# Designing a minibinder for a Pollen Ole e 1 family protein

Our target is a Pollen Ole e 1 allergen and extensin family protein from Mesangiospermae, a group of flowering plants. Its site consists of beta strands and neighbouring loops, with a mix of nonpolar, polar and charged side chains.

Target sequence: MASNQLTISLCTLLLLQLTFLPPTSAYEASEKKVDVVVEGKVYCQSCDHYGSWSLSEAEPIPSAKVSVICRNHLRQVSFYKAYQTDEHGYFYAQLDGFKMGHNILDHPLQSCYVKLVSSPIAKCSLLSNVNYGINGAPLRYENKILRGSHYEAVVYAAGPLAFRPAHCPPETHV

Starting minibinder, 64 residues: MTEEQKQILKKLEAYHAKVEAGGPDALSPEEHNDFRFLLLKLHRRLKGTEYEESFKKKFNVSFN

Modelled complex:
């Protein structure tokens, strides 16, 4: 009688531990990826608006380089990657390997910025701080989520950003 | 649609067909990233046009 009670209690304890194990969800996690994307556009500011933050008449720059930089709540760089704009001046920066910890300050809106790096157009290669392209453009969430059968991507926006022309006629600066 | 947009669409159709035939593992991680990138790129060009809804239906995707 004592051995039966001990055996039942041990089996009950093991069964309780097994029933409290979380369900295996590795397959569900591998079927649906939630990714972070940062998108924006890079322009050459027009000479008529040089020195302002206006992008009226600005022309998009293909193959411009930008960087996405993220710092965690300890001010350590937690993500850094450079990206190029496409033929229409857009960049689509997928933040592969970005990890948001439990701290809200590690959220992309709090921790990530976009900076200008370089322009392939010698005539339009001066950095500008239009929409904070030098200091670091903040991200915005504009309610854009791509959902598909095997994808989920949250899309943030930054900018638009601009380089400035190397030479402008001086009459507009007098 | 422009010729560039048609070329992007053909690439998307090829990725989509691979996934329909062989499931999500039929694409490499790099190919999945390219597929997502091209979905976003083409949608930006088709948004507000007569092609937007057929595009979303063809690839079974939604955008907010």
């Amino acid at each position: 009688m004592a051995s039966n009670q001990l055996t039942i209690s041990l089996c009950t304890l093991l069964l309780l531990q097994l029933t409290f194990l979380p369900p295996t969800s590795a397959y569900e996690a591998s079927e649906k990826k939630v990714d972070v994307v940062v998108e924006g556009k890079v322009y050459c500011q027009s000479c008529d608006h040089y020195g302002s933050w206006s992008l009226s008449e600005a022309e998009p720059i293909p193959s411009a380089k930008v960087s996405v930089i993220c710092r965690n709540h300890l001010r350590q760089v937690s993500f850094y990657k450079a990206y190029q704009t496409d033929e229409h001046g857009y960049f689509y920066a997928q933040l592969d390997g970005f990890k948001m910890g439990h701290n809200i300050l590690d959220h992309p809106l709090q921790s990530c910025y976009v900076k200008l790096v370089s322009s392939p157009i010698a005539k339009c290669s001066l950095l500008s701080n239009v929409n904070y392209g030098i200091n670091g453009a903040p991200l915005r969430y504009e309610n854009k989520i791509l959902r598909g059968s095997h994808y989920e991507a949250v899309v943030y926006a930054a900018g638009p950003l601009a380089f400035r022309p190397a030479h402008c006629p001086p009459e507009t600066h007098v | 649609m422009t010729e560039e947009q048609k070329q992007i669409l053909k690439k998307l159709e090829a990725y989509h067909a691979k996934v329909e035939a062989g499931g999500p593992d039929a694409l490499s991680p790099e190919e999945h990233n390219d597929f997502r990138f091209l979905l976003l790129k083409l949608h930006r060009r088709l948004k507000g046009t007569e092609y937007e809804e057929s595009f979303k239906k063809k690839f079974n995707v939604s955008f907010n």

Every structure and binding outcome here is a computed prediction, untested by experiment. Each variant makes its changes to the best binder so far, which we call the template.

## The tail and the polar contacts of the helices

Binder V61, in the C-terminal tail, rests against target L146. In which direction, if any, does V61E move binding?

Result: Downward, with predicted binding deteriorating sharply and no reliable bound structure. A carboxylate is probably costly to bury against leucine. We keep the starting template.

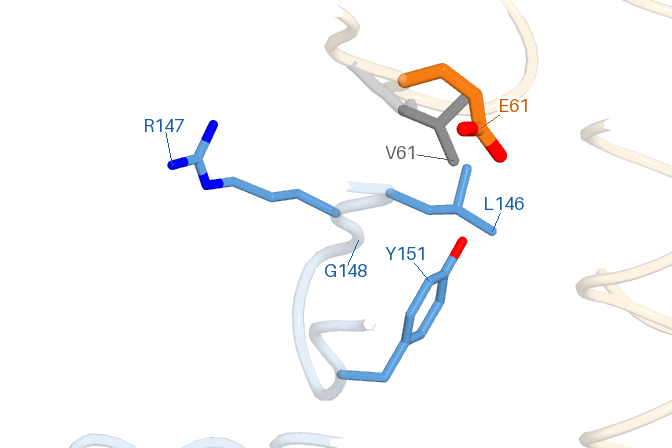
V61E near target L146, R147 and Y151, with the old side chain gray, the new one orange and target residues blue. The close-ups each come from a single predicted structure, whose polar contacts are dashed; the text follows the consensus of the predictions, so the two can differ.

Binder R44, on helix 2, forms a salt bridge with target E39, lies against Y90 and hydrogen-bonds to Y92, though it also sits near the target's positive K144. Could R44I give a tighter hold?

Result: No, the predicted hold is far looser, and R44 stays. No convincing complex emerges, plausibly because isoleucine lacks arginine's reach, charge and hydrogen bonding.

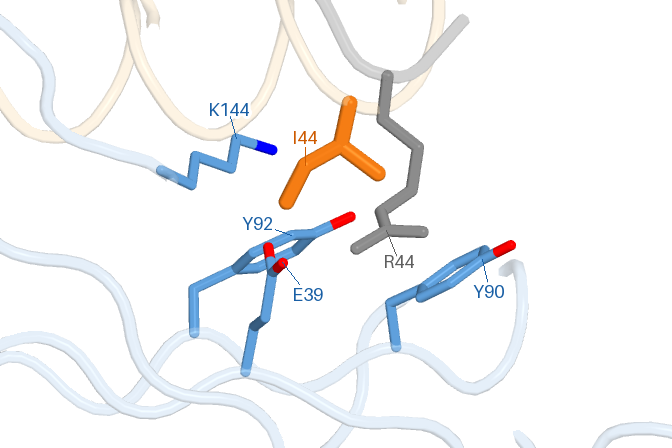
R44I beside target E39, Y90, Y92 and K144.

On the same helix, binder N33 hydrogen-bonds with target Q94 and D96, while binder R44 pairs with target E39. What is the expected outcome of N33S/R44M?

Result: Probably diminished binding, with an uncertain placement, so the template stands. Methionine cannot form a salt bridge and serine reaches less far than asparagine. Either change could be responsible.

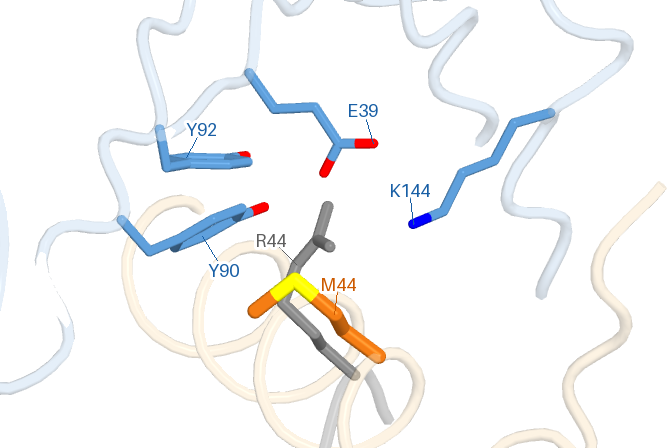
R44M among target E39, Y90, Y92 and K144.

Back in the tail, binder N60 hydrogen-bonds to target S149. If we make N60L, do we lose affinity?

Result: Yes, predicted affinity falls steeply, and we retain asparagine. Leucine's side chain cannot make that bond, but without a trustworthy bound structure this explanation is tentative.

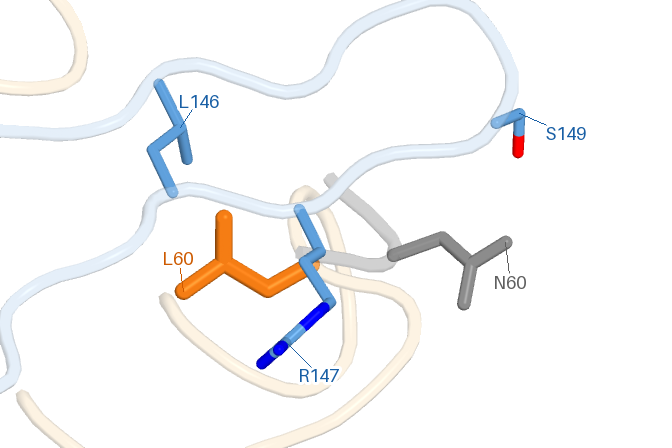
N60L overlaid on the template's pose, with target L146, R147 and S149.

Binder E4, on helix 1, hydrogen-bonds to target H88 and touches the like-charged E87. Binder S62 pairs backbone to backbone with target R147. Imagine a version differing only by E4K/S62E: how would its affinity compare?

Result: Lower predicted affinity, with no dependable pose, so neither change is kept. Lysine might seem a better neighbour for target E87, and a backbone bond needs no particular side chain, so the contacts do not explain the loss.

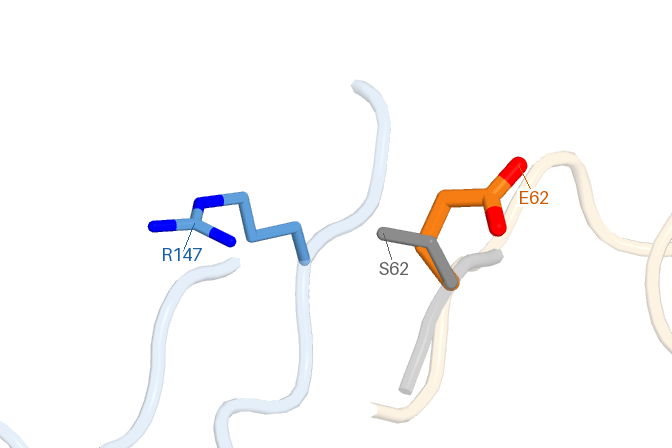
S62E next to target R147.

## The surface around target L146

Binder F63, in the tail, leans on target L146. Does the F63L variant retain less affinity than the template?

Result: No, it is predicted to retain about the same. L63 still meets target L146, suggesting that a smaller nonpolar group suffices. Binder L40 gains contact with target V155, while binder F35 loses target Y151. The template is unchanged.

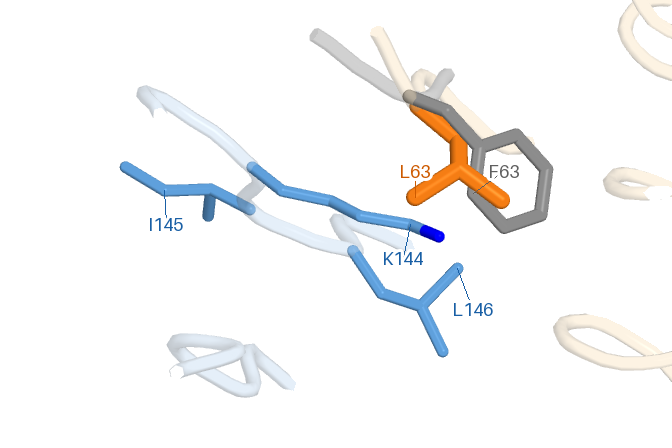
F63L alongside target K144, I145 and L146.

Binder L40, on helix 2, nestles among target V37, Y92 and L146, while binder E4 touches target E87 and H88. Which way does binding move with E4G/L40I?

Result: Downward, and by a large predicted margin, so we discard both changes. The binder cannot be placed reliably. Glycine may destabilize helix 1, or isoleucine's branching near the backbone may fit poorly at position 40. This pair cannot tell us which.

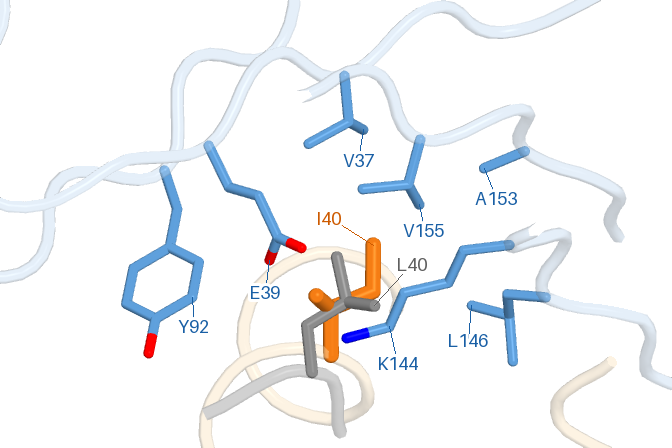
L40I surrounded by target V37, Y92, L146 and V155.

On helix 2, binder F35 touches target Y151. Binder R36 forms a salt bridge with target D35, hydrogen-bonds to Q94 and lies along L146 and Y151. Could F35W/R36S tighten the hold?

Result: No, the modelled hold is much looser, with no credible complex, and the template stays. Serine is probably too small to cover the surface that arginine does, although the bulkier tryptophan may also contribute.

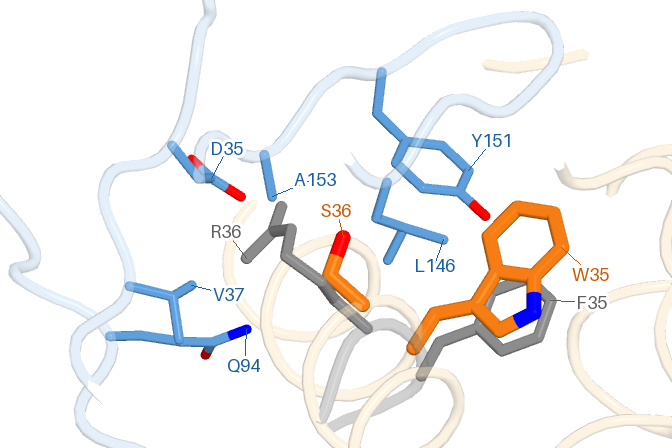
F35W/R36S facing target D35, Q94, L146 and Y151.

Binder R36 and R44 each pair with a target acid, D35 and E39 respectively. What outcome should we expect from R36H/R44E?

Result: Probably greatly diminished binding, and neither change is carried forward. The bound arrangement is unresolved. Histidine is mostly neutral and glutamate would face another acid, so both salt bridges are likely lost.

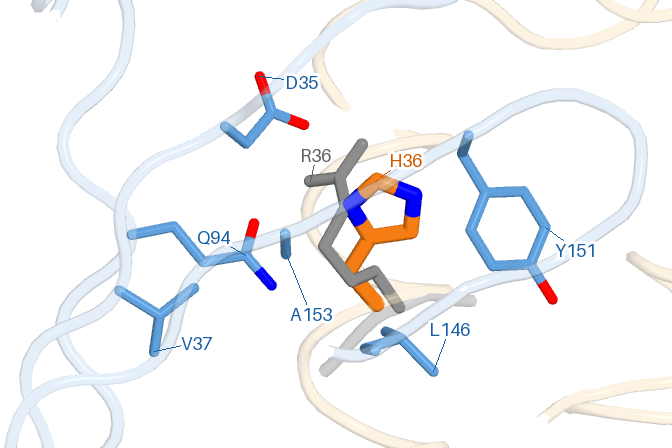
R36H near target D35, Q94, L146 and Y151.

Binder R36 spans target D35, Q94, L146 and Y151. Further along helix 2, binder R45 touches and hydrogen-bonds to target H88. If we make R36Y/R45M, do we lose affinity?

Result: No, we are predicted to gain it, and this variant becomes the template. Y36 hydrogen-bonds to target D35 and spreads over V37, Q94, L146, Y151 and A153, while M45 only grazes target H88. Among other shifts, binder F59 gains a backbone hydrogen bond to target Y151, and binder V61 leaves target L146. The ring's broad packing may outweigh the lost salt bridge, but the two changes are not tested separately.

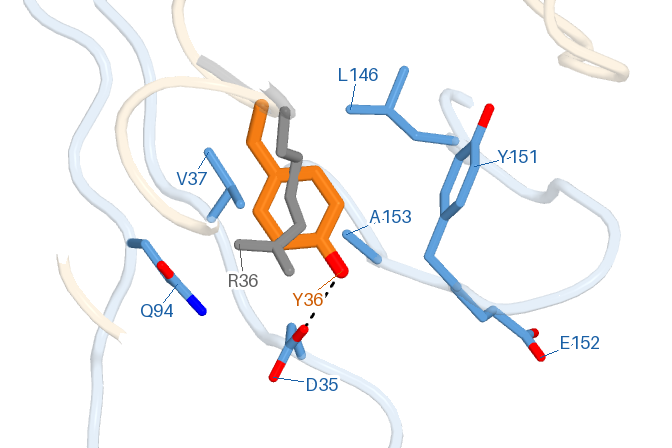
R36Y with target D35, V37, Q94, L146, Y151 and A153.

## The start of helix 2

Binder P29 makes only glancing contact with target Q94 and D96. Imagine the new template with P29Q alone: how would its affinity compare?

Result: Comparable predicted affinity, so proline stays. Q29 scarcely reaches target D96, and contacts elsewhere are both gained and lost. The position is probably too peripheral for this change to matter.

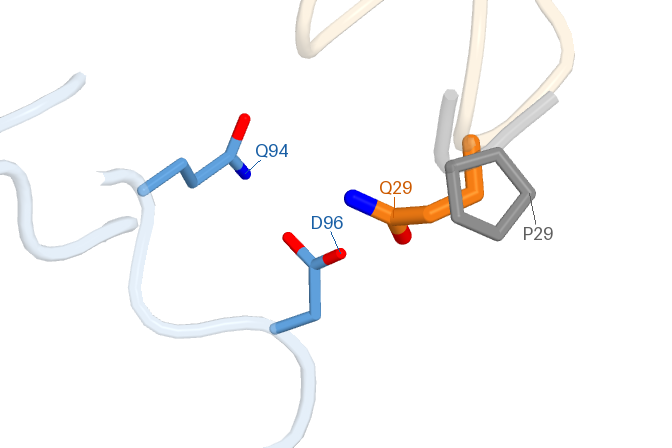
P29Q beside target Q94 and D96.

## Helix 2 and the tail against the target's strands

Binder F37 sits against target D86 and Y92, and binder V61 now touches target Y151. Does F37I/V61I retain less affinity than the template?

Result: No, it is predicted to hold more, and both changes enter the template. I37 keeps target Y92 without pressing on D86, and I61 reaches target L146. Removing a ring from beside an acid could help, as could a larger nonpolar group in the tail.

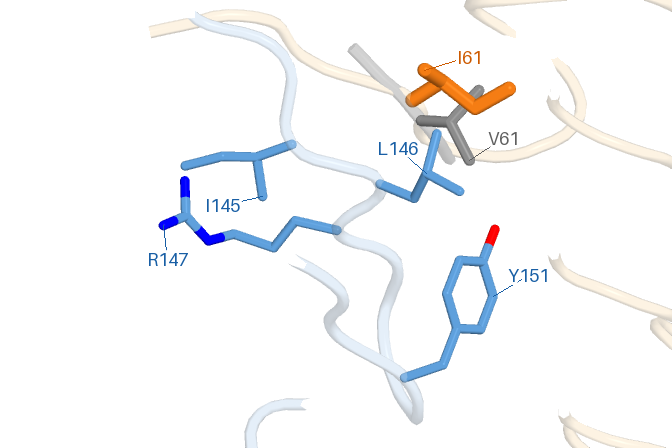
V61I against target I145, L146, R147 and Y151.

In this template, binder F35 contacts target Y151 and binder F63 contacts target K144. In which direction does F35W/F63T take binding?

Result: Downward, as predicted binding deteriorates, so both phenylalanines remain. W35 and T63 keep the same partners, leaving the loss unexplained by contacts alone. Threonine may bury less nonpolar surface, or tryptophan may fit less comfortably.

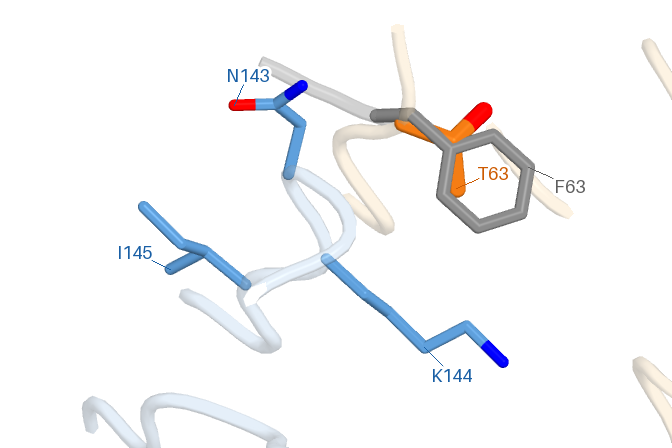
F63T near target N143, K144 and I145.

Binder I61 lies against target L146. Could I61V, a return to valine, give a tighter hold?

Result: No, the predicted hold stays similar, and the template keeps isoleucine. V61 still touches target L146, and binder F63 joins it there. Since the extra carbon appears dispensable, F37I probably accounts for most of the gain from F37I/V61I.

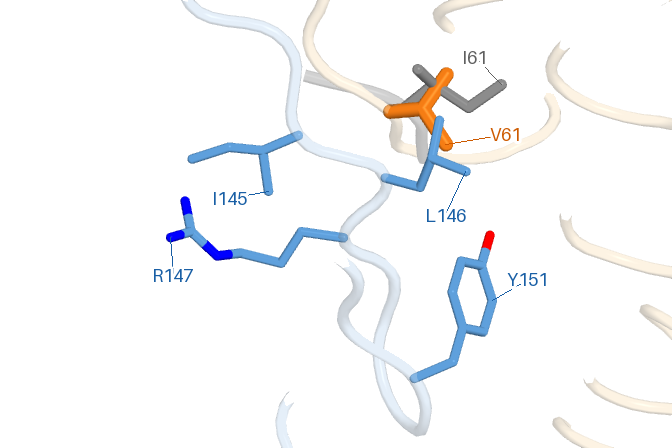
I61V with target I145, L146, R147 and Y151.

Binder N60 now merely brushes target R147 and G148. What is the expected outcome of N60I?

Result: Probably unchanged binding, so the template stands. I60 only skims target I145, L146 and R147. The contrast with N60L may arise because this template has no hydrogen bond from N60 to target S149 to lose, though leucine and isoleucine also differ in shape.

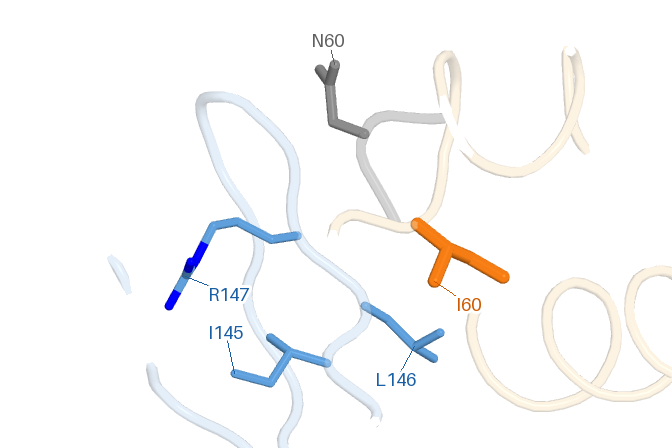
N60I near target I145, L146 and R147, with the template overlaid on the variant's pose.

Binder Y36 hydrogen-bonds to target D35 and covers V37, Q94, L146, Y151 and A153. If we make Y36I, do we lose affinity?

Result: No, the prediction is a large gain, and I36 joins the template. Its packing narrows to target L146 and Y151. Binder H32 now hydrogen-bonds to target D35, and binder E4 to target H88, although the tail loses backbone bonds to target Y151 and I145. A compact nonpolar side chain may let the helix settle better while a neighbour satisfies the acid. Touching more residues need not mean a better fit.

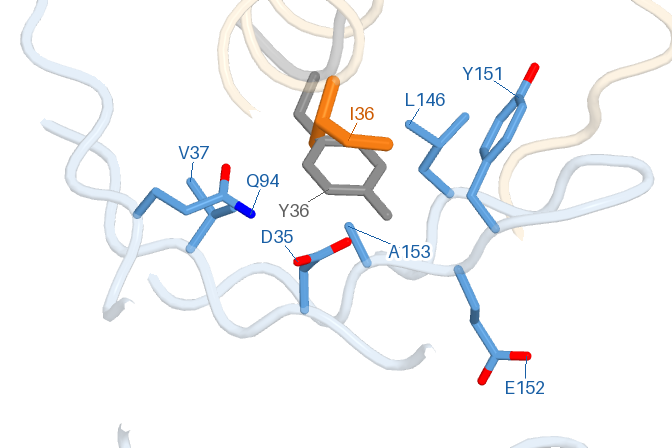
Y36I among target D35, V37, Q94, L146, Y151 and A153.

Binder L40 fills the space among target V37, Y92, L146 and V155, and binder P24, in the loop between the helices, rests on target H150. Imagine a version with P24Q/L40W: how would its affinity compare?

Result: Lower predicted affinity, so we keep the template. Q24 still touches target H150. W40 hydrogen-bonds to target E39 and reaches K144 but leaves V37, while binder K41 and R44 lose contacts with target D86. The large ring may displace its neighbours, though P24Q could share the blame.

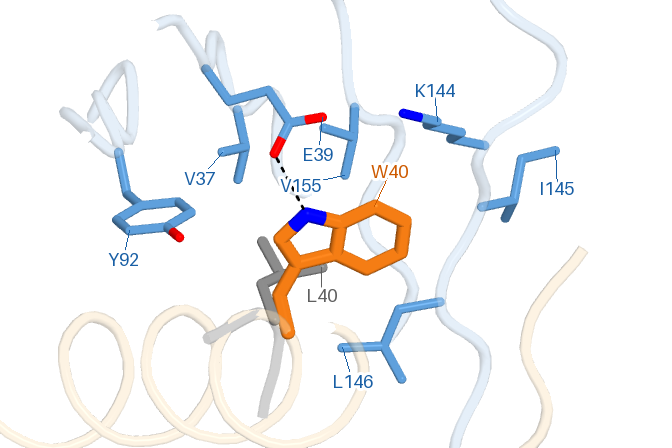
L40W amid target V37, E39, Y92, K144, L146 and V155.

## The whole interface

The best design carries R36I/F37I/R45M/V61I relative to the start. It is predicted to bind far better, with a confidently modelled interface.

Final sequence: MTEEQKQILKKLEAYHAKVEAGGPDALSPEEHNDFIILLLKLHRMLKGTEYEESFKKKFNISFN

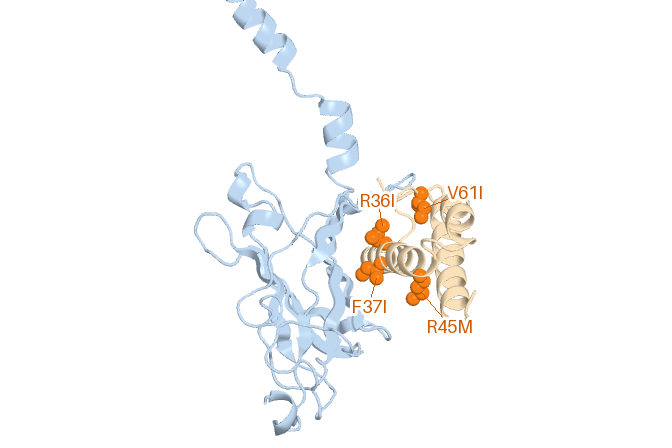
The final complex, with the target pale blue, the binder pale orange and side chains that differ from the start as orange spheres.

So what does this target want? The predictions favor an aliphatic face on helix 2, with binder I36 against target L146 and Y151, binder I37 on target Y92, and binder L40 among target V37, Y92, L146 and V155. The evidence is clearest at position 36, where isoleucine far outperforms tyrosine.

Around that face, they favor polar partners. Binder R44 appears to need its length and positive charge, reaching target Y92 and an acid, which is D86 in the final model. Binder K41 also pairs with target D86, binder H32 with target D35, and binder N33 with target Q94 and D96. The tail makes backbone bonds to target I145 and R147, and does well with valine or isoleucine at 61 and phenylalanine or leucine at 63.

The predictions argue against glutamate at binder position 61, isoleucine at 44, and leucine at 60 where asparagine bonds to target S149. With less certainty, because these changes come in pairs, they also disfavor tryptophan at 35, serine or histidine at 36, isoleucine or tryptophan at 40, methionine or glutamate at 44, and threonine at 63.